# Substitutions in a nanobody against a periplasmic binding protein

The target was a periplasmic binding protein from Enterobacterales.

Target sequence: MSWEEWPLGISSGRYDAALVNIAVTEDRKKKYDFATYRTDSLAFSVRENSPIRQIHDARDLSGLKVVVGSGTNQERILLDWNAQNKRQHLPEATPVYLTDDAAVNLALLSGRVDVLFGPQAAASYKAALTGQTRVVGLGPKLAQVAVTTKKGNGLVYALQAALNSSIKNGTYQQVMTRWGEQKEAVTVSQVNPPGITY

Starting nanobody, numbered sequentially like the target: QVQLQESGGGLVQAGGSLRLSCAASGTTFIIIWSGWYRQAPGKERELVASIHLTGSIYYADSVKGRFTISRDNAKNTVYLQMNSLKPEDTAVYYCAVLAWGSTSDSTSELYWGQGTQVTVSS

Modelled complex:
């Protein structure tokens, strides 16, 4: 199931559940049920030899070329930060829409773009694996990532129970450690926790 | 604190050239970017050109091909070379600098120069 397919696939009943890294949002909770299985944060990455020391807030992105995915939470944050910078008479960051991982890496390492703004886990993994990039900051919002079901059919509680069972027996921790995601681990799966508002 | 000293403004005939300079001084700071804004009477201040510490450069469409921004990092100085000047380039030109302060946990701060008048006569 692709990212594009999950909303219709779940709502039409073609699929019972989706596990495509779906963040809990208040808008989505109107149509779907969620059982959380990890947190996620967004990260700013630069090439290792970049002069950029840190990115704390919108002003630190002023004038930079920033790779983001179209239709993502990070794009929405970037556009909001650009609006903040514009109100303060600062240059906006330029969004760069590259979808191919190899093209993104090449553009970042060559300096054709300045920053990659995307999932923290992927950024940290690539930094550790290659030593060619580093994380210089986190985005302003923490996401709860969840398995997603059609609202009201009760399946979400069975999925929550399965997740909590795996947490209790240690299997969940083994999986999270194996994938280097222990910093994103939860201690309990929650159904429909407070989500991101947009 | 960062202090900005602009120089190089003045009166020039259309078609002429001017070079603006902006020297940054003060306690320890790291410049994130430097830029030139201008404000003509009755108009809003507009960004004319900027240069980021990464080397990325921006120009407003109205000056592209005529103006060149550059910097000397050793002197903490940014320059605006203005060629083929037109009467519509008449404005007060302001240097602006975005910089991290002296501590690693400081947010960036925006600093402004006092402005220098550029007048282009027809």
């Amino acid at each position: 199931m692709s990212w594009e397919e999950w909303p219709l696939g779940i709502s039409s009943g073609r699929y019972d559940a989706a596990l495509v890294n779906i963040a809990v949002t208040e808008d989505r909770k109107k149509k779907y049920d969620f059982a959380t299985y990890r947190t996620d944060s967004l990260a700013f990455s630069v090439r290792e030899n970049s002069p950029i020391r840190q990115i704390h807030d919108a002003r630190d992105l002023s004038g930079l070329k920033v790779v983001v995915g179209s239709g993502t939470n990070q794009e929405r944050i970037l556009l909001d930060w650009n609006a903040q910078n514009k109100r303060q008479h600062l240059p906006e960051a330029t969004p760069v829409y590259l979808t191919d991982d190899a093209a993104v890496n090449l553009a970042l390492l060559s300096g054709r773009v300045d920053v990659l703004f995307g999932p923290q886990a992927a950024a940290s993994y690539k930094a550790a694996l290659t030593g060619q990039t580093r994380v210089v900051g986190l985005g302003p919002k923490l996401a709860q990532v969840a398995v997603t079901t059609k609202k009201g059919n009760g399946l979400v509680y069975a999925l929550q129970a399965a997740l909590n069972s795996s947490i209790k027996n240690g299997t969940y921790q083994q999986v999270m450690t194996r994938w280097g995601e222990q910093k994103e681990a939860v201690t309990v799966s929650q159904v429909n926790p407070p989500g991101i508002t947009y | 604190q960062v202090q900005l000293q602009e120089s190089g403004g003045g009166l020039v005939q259309a078609g002429g050239s001017l070079r603006l300079s902006c020297a940054a001084s003060g306690t320890t700071f790291i410049i994130i970017w430097s830029g030139w804004y201008r404000q003509a009477p009755g108009k809003e201040r507009e960004l004319v050109a900027s240069i980021h510490l990464t080397g990325s450069i921006y120009y407003a469409d109205s000056v592209k091909g005529r103006f060149t921004i550059s910097r000397d990092n050793a002197k903490n100085t940014v320059y605006l070379q203005m060629n083929s000047l037109k009467p519509e380039d008449t404005a007060v030109y302001y240097c602006a600098v975005l910089a991290w302060g002296s501590t690693s946990d400081s947010t960036s701060e925006l600093y402004w120069g006092q402005g220098t008048q550029v007048t282009v006569s027809s």

All structures and outcomes were computed rather than measured, with each effect judged by comparing predicted interfaces.

## Step 1: p.Leu98Val + p.Ser104Thr

The CDR3 pair p.Leu98Val + p.Ser104Thr was predicted to bind worse than the starting design, which remained the running best. Leu98 had rested against target Arg59, and the backbone of Ser104 had hydrogen-bonded to target Gln54. The variant could not be placed reliably. The shorter valine may have fallen short of Arg59, but neither substitution was tested alone.

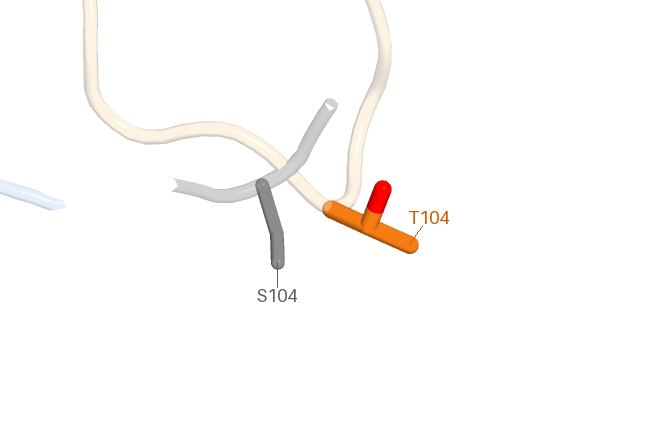
Position 104 (p.Ser104Thr) is overlaid on the earlier pose, old side chain gray and new orange, with no target residue (blue elsewhere) close enough to draw. These views use one predicted model apiece and draw its polar contacts as dashes; a bond that most other predictions lack is treated as absent in the text.

## Step 2: p.Glu109Val

Predicted affinity fell with p.Glu109Val in CDR3, and it was dropped. The glutamate had only grazed target Arg59, and the variant had no dependable binding geometry. A branched, nonpolar side chain may have suited this loop position less well than a flexible, polar one.

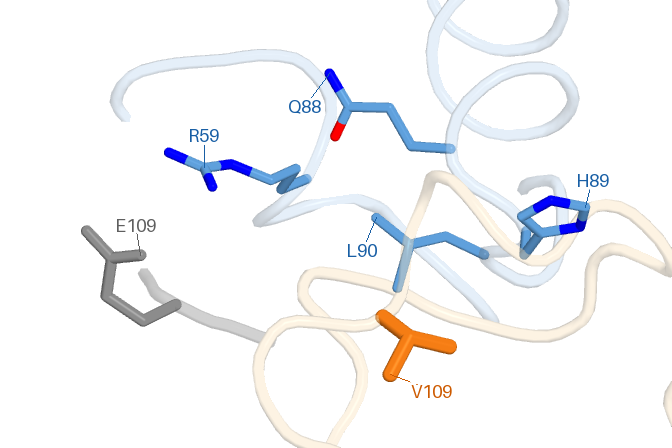
Overlaid on the earlier pose, p.Glu109Val appears with target Arg59, Gln88, His89 and Leu90.

## Step 3: p.Leu53Ile

With p.Leu53Ile in CDR2, the nanobody was predicted to bind better and became the running best. Both isomers lay against target Pro51. Isoleucine branches nearer the backbone, which perhaps fitted the proline ring more closely or steadied the loop.

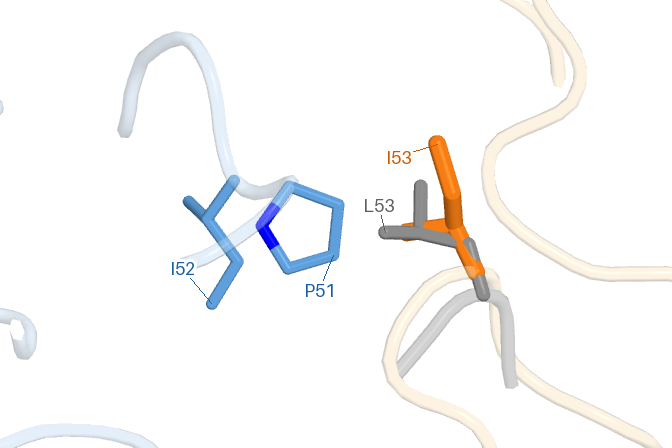
The substitution p.Leu53Ile is shown beside target Pro51 and Ile52.

## Step 4: p.Ile53Ser + p.Ser56Gly

Combining p.Ile53Ser + p.Ser56Gly in CDR2 lowered predicted affinity, so neither was kept. Ile53 had covered target Pro51, whereas Ser56 had scarcely reached target Lys65. The variant's placement was uncertain; lost nonpolar surface and a loop loosened by glycine were both plausible causes.

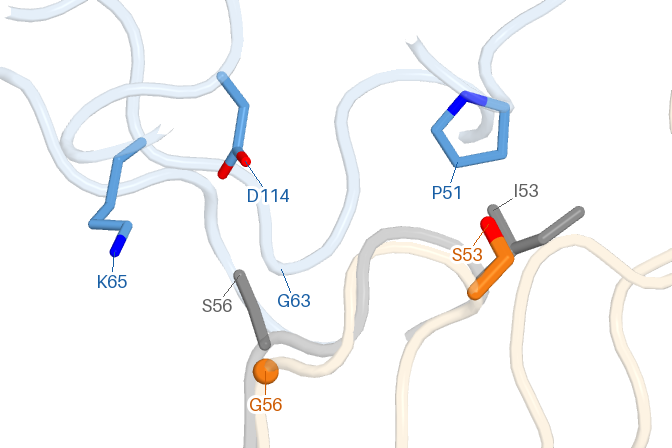
The pair p.Ile53Ser + p.Ser56Gly appears with target Pro51, Gly63, Lys65 and Asp114.

## Step 5: p.Ser106Asp + p.Ser108Val

The CDR3 variant p.Ser106Asp + p.Ser108Val was predicted to bind far worse and was discarded. In the running best, Ser106 and Ser108 made backbone hydrogen bonds to target Gln54 and Arg59, respectively. No trustworthy complex emerged for the variant. Such bonds depend on loop shape, which either new side chain could have disturbed.

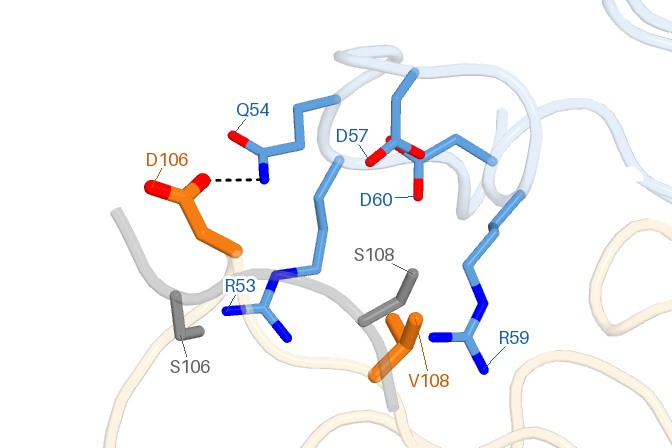
Target Arg53, Gln54, Asp57, Arg59 and Asp60 are drawn around p.Ser106Asp + p.Ser108Val.

## Step 6: p.Ile32Lys

Predicted affinity fell sharply with p.Ile32Lys in CDR1, so isoleucine stayed. It had made only marginal contact with target Asp60. Although lysine could in principle pair with that carboxylate, the variant found no convincing orientation. The isoleucine may have supported the nanobody's own loops in a way a charged residue could not.

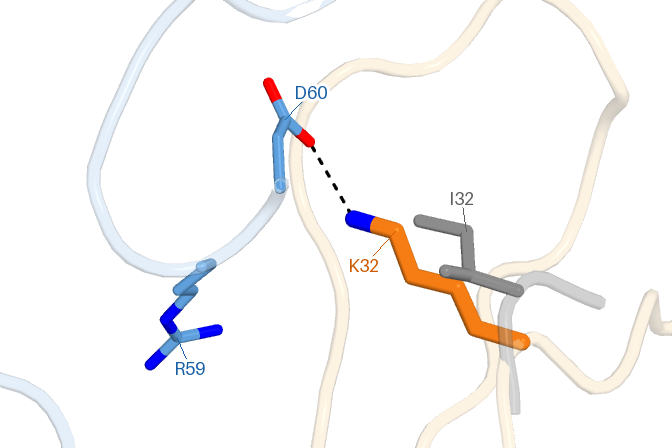
The substitution p.Ile32Lys is shown with target Arg59 and Asp60.

## Step 7: p.Ile53Gln

The CDR2 substitution p.Ile53Gln reduced predicted affinity and was rejected. Isoleucine had sat against target Pro51, while the glutamine's contacts could not be assigned with confidence. A polar amide was probably a poorer partner for the proline's hydrocarbon ring.

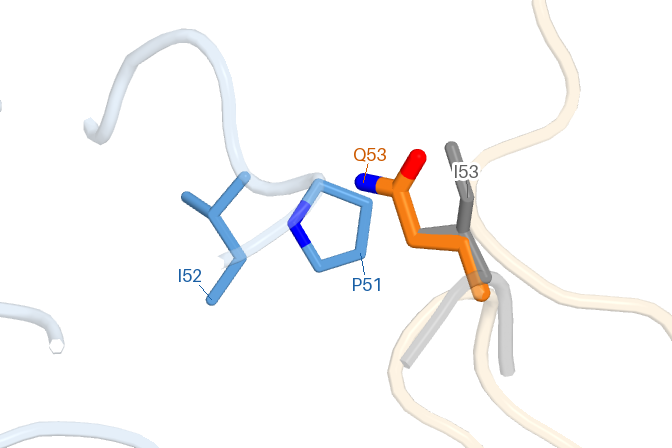
Target Pro51 and Ile52 are drawn beside p.Ile53Gln.

## Step 8: p.Ile53Ser + p.Leu110Met

A variant carrying p.Ile53Ser + p.Leu110Met was predicted to bind worse, leaving the running best unchanged. Ile53 in CDR2 had met target Pro51, and Leu110 in CDR3 had met target Leu90; the new arrangement was unresolved. Serine at 53 had now featured in two losses, consistent with a need for nonpolar packing, although it was never tested alone.

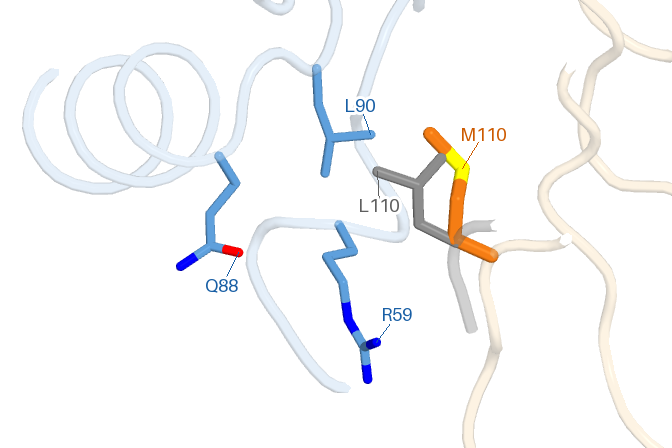
Of the pair, p.Leu110Met is shown, with target Arg59, Gln88 and Leu90.

## Step 9: p.Ile53Phe

With p.Ile53Phe in CDR2, predicted affinity fell steeply, and Ile53 was retained. The complex in which isoleucine contacted target Pro51 gave way to an ill-defined one. Hydrophobicity alone therefore seemed insufficient, and the aromatic ring was probably too bulky for this site.

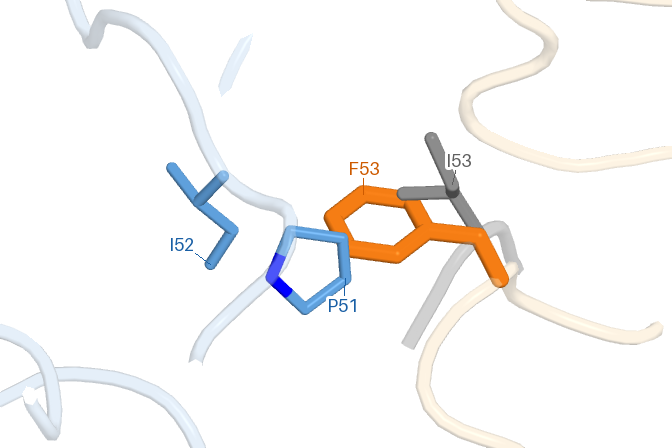
The substitution p.Ile53Phe appears next to target Pro51 and Ile52.

## Step 10: p.Trp100Arg

Predicted affinity rose with p.Trp100Arg in CDR3, which joined Ile53 in the running best. Tryptophan had lain across target Ile52, Arg53 and Gln54, yet arginine had no consistent partner. Binder Leu98 also lost its packing against target Arg59, and binder Ser106 its backbone bond to target Gln54.

Meanwhile, Thr54 and Ser56 in CDR2 gained hydrogen bonds to target Asp114. The benefit may thus have been indirect, with removal of the large indole letting CDR2 settle against that carboxylate.

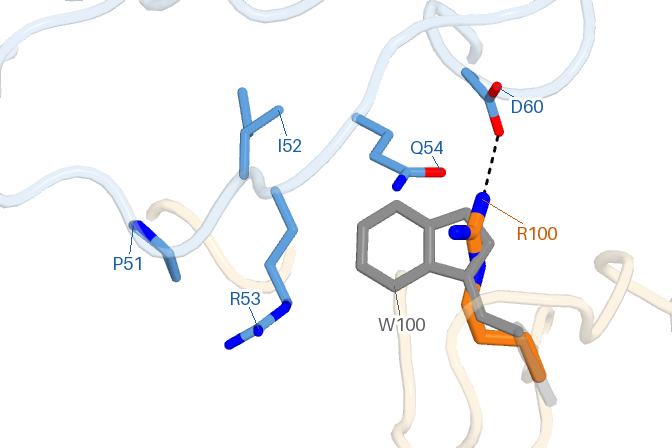
Target Pro51, Ile52, Arg53, Gln54 and Asp60 are drawn around p.Trp100Arg.

## Step 11: p.Ile53Val + p.Ser56Phe

The CDR2 pair p.Ile53Val + p.Ser56Phe was predicted to bind much worse and was set aside. Ile53 had contacted target Pro51, and Ser56 had hydrogen-bonded to target Asp114. The variant lacked a reliable placement. Valine offers less packing surface, and phenylalanine has no hydroxyl to offer a carboxylate, so either could have contributed.

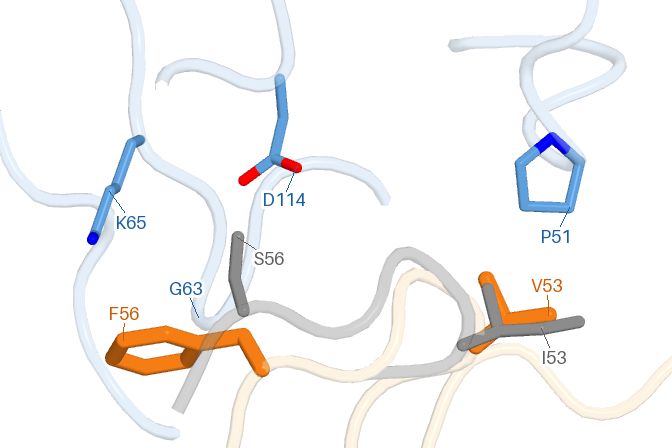
The pair p.Ile53Val + p.Ser56Phe is shown with target Pro51, Gly63, Lys65 and Asp114.

## Step 12: p.Ser56Gln

On its own, p.Ser56Gln in CDR2 lowered predicted affinity and was not carried forward. Glutamine preserved the hydrogen bond to target Asp114 and added packing against it and target Lys65. Binder Leu98, Arg100 and Ser108 gained contacts with target Arg59, Gln54 and Asp60, respectively, while binder His52 lost its contact with target Gly63. These mostly favorable-looking changes did not explain the decline.

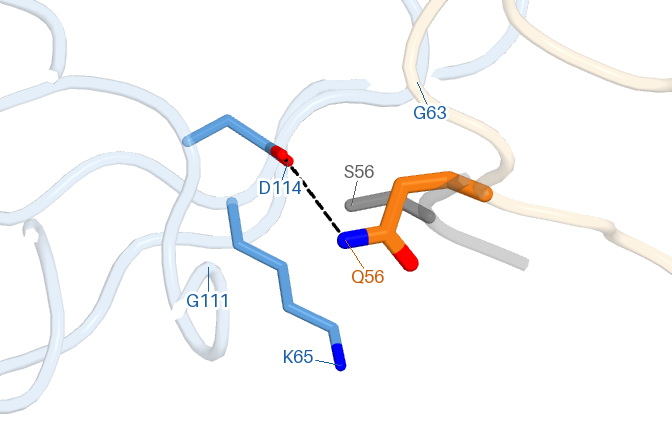
The substitution p.Ser56Gln appears with target Gly63, Lys65, Gly111 and Asp114.

## Step 13: p.His52Asn + p.Ser56Arg

The CDR2 pair p.His52Asn + p.Ser56Arg was predicted to bind better and became the running best. His52 had leaned on target Gly63 and Leu64, whereas asparagine hydrogen-bonded to the Gly63 backbone. Arg56 replaced serine's hydrogen bond to target Asp114 with a salt bridge and bonded to the backbone of target Gly111 and Arg112. It also packed against Asp114 and target Lys65, despite the lysine's like charge.

Elsewhere, binder Leu98 regained target Arg59, binder Arg100 and Ser104 bonded to target Gln54, and binder Trp33 lost its hydrogen bond to target Ser62. Arginine's reach and multiple donors plausibly outweighed the repulsion, but the two substitutions' contributions could not be separated.

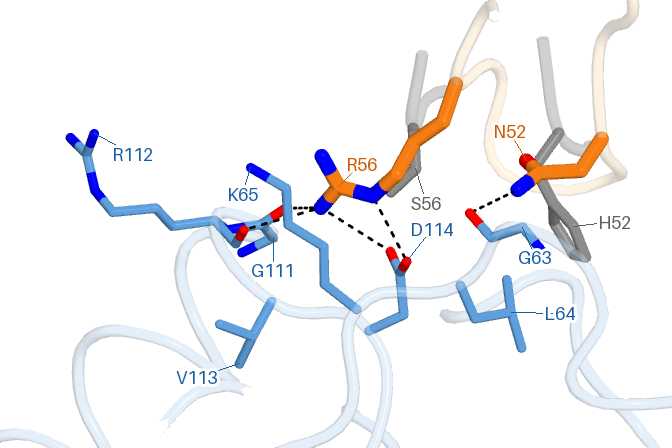
The pair p.His52Asn + p.Ser56Arg is shown among target Gly63, Leu64, Lys65, Gly111, Arg112 and Asp114.

## Step 14: p.Glu109Gln

Predicted affinity was essentially unchanged by p.Glu109Gln in CDR3, and the running best kept glutamate. Both residues merely brushed target Arg59. The negative charge therefore seemed dispensable, and the earlier loss with valine more likely reflected shape or polarity, though it arose in a different background.

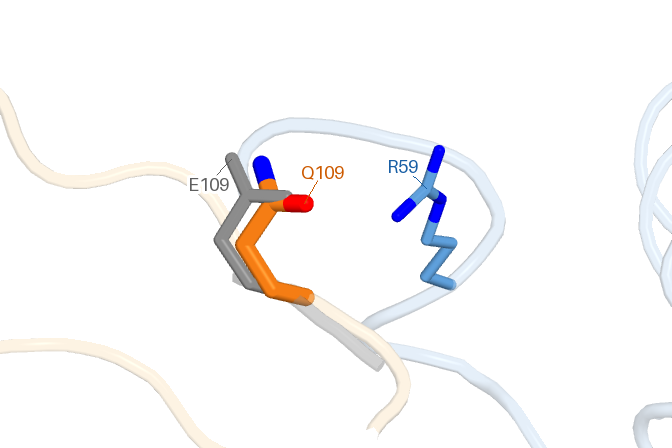
Target Arg59 is drawn beside p.Glu109Gln.

## Step 15: p.Leu110Thr

With p.Leu110Thr in CDR3, the nanobody was predicted to bind far worse, so leucine stayed. Leu110 had only skimmed target Gln88 and Leu90, and threonine still skimmed Leu90, but binder Ser104 lost a backbone hydrogen bond to target His56. The direct contacts hardly accounted for so large an effect; leucine may have helped hold CDR3 in shape.

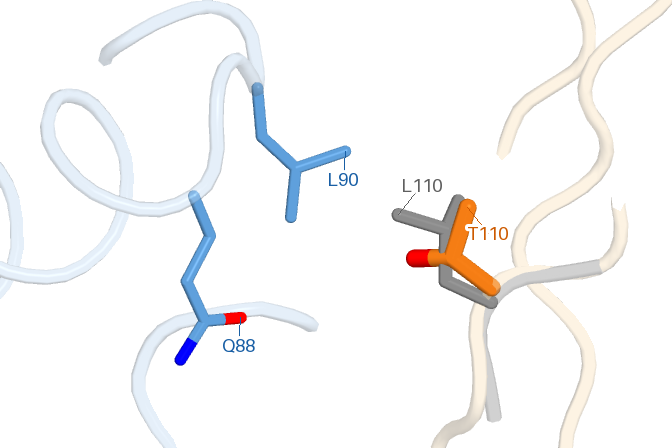
The substitution p.Leu110Thr appears with target Gln88 and Leu90.

## Step 16: p.Trp33Leu + p.Thr107Arg

Together, p.Trp33Leu + p.Thr107Arg raised predicted affinity, and both entered the running best. In CDR1, Trp33 had contacted target Leu90 and Pro91, while the smaller leucine nestled against target Ser62 and Pro91. In CDR3, Thr107 had lacked a stable partner, and arginine just reached target Asp57.

Binder Ile30 and Thr54 also gained packing against target Arg53 and Leu64, respectively. Closer seating around leucine or weak attraction to Asp57 might have helped, but neither substitution was isolated.

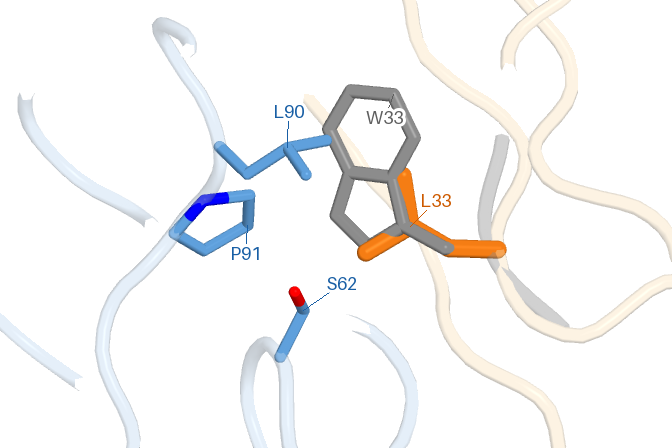
Of the pair, p.Trp33Leu is shown, with target Ser62, Leu90 and Pro91.

## Step 17: p.Leu98Phe + p.Leu110Gln

The CDR3 combination p.Leu98Phe + p.Leu110Gln caused a large fall in predicted affinity and was rejected. Phenylalanine kept Leu98's contact with target Arg59 and extended to target Asp60. Leu110 had lightly touched target Arg59 and Leu90, and glutamine touched only the latter. Binder Ser104 again lost its backbone bond to target His56, hinting that a polar residue at 110 unsettled the loop, although crowding by phenylalanine remained possible.

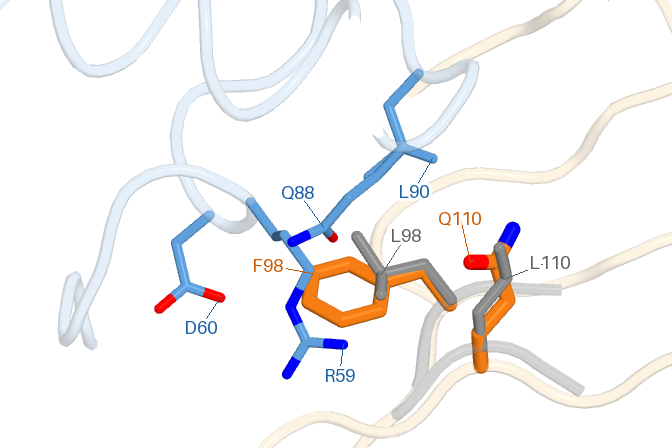
Target Arg59, Asp60, Gln88 and Leu90 are drawn around p.Leu98Phe + p.Leu110Gln.

## The final design and the target's preferences

The best design overall carried p.Trp33Leu + p.His52Asn + p.Leu53Ile + p.Ser56Arg + p.Trp100Arg + p.Thr107Arg. It was predicted to bind far better than the starting nanobody, with a confidently modelled interface.

Final sequence: QVQLQESGGGLVQAGGSLRLSCAASGTTFIIILSGWYRQAPGKERELVASINITGRIYYADSVKGRFTISRDNAKNTVYLQMNSLKPEDTAVYYCAVLARGSTSDSRSELYWGQGTQVTVSS

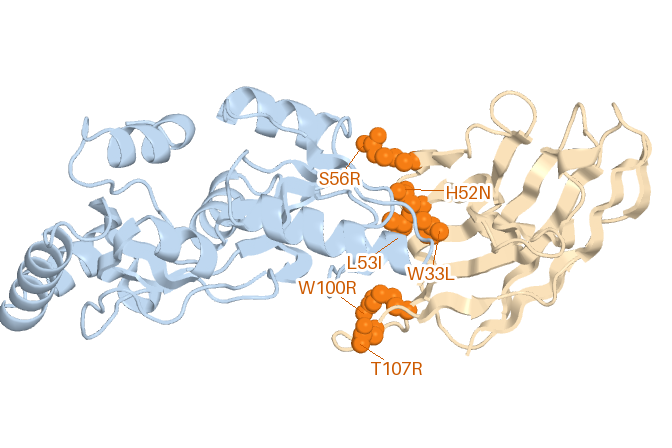
The final complex shows the target in pale blue, the binder in pale orange and the substituted side chains as orange spheres.

In CDR2, the predictions favored a medium-sized aliphatic residue, isoleucine, at 53 against target Pro51. They also favored hydrogen-bond donors nearby: Thr54 and Arg56 at target Asp114, and Asn52 at the backbone of target Ser62 and Gly63. Binder Leu33 and framework Leu47 provided nonpolar cover for target Pro91, framework Tyr37 packed against and bonded to target His89, and binder Ile30 met target Arg53. Asn52 with Arg56, and Leu33 with Arg107, were supported only as pairs.

In CDR3, the predictions preferred arginine to tryptophan at 100, where it ultimately bonded to target Gln54. They favored keeping leucines at 98 and 110, along with the bonds from binder Ser104 to target His56 and from binder Ser108 to target Arg59 and Asp60. Single substitutions argued against lysine at binder position 32, glutamine or phenylalanine at 53, glutamine at 56, valine at 109 and threonine at 110. Several of these positions hardly contacted the target, so sparse contact was a poor guide to which residues could safely be changed.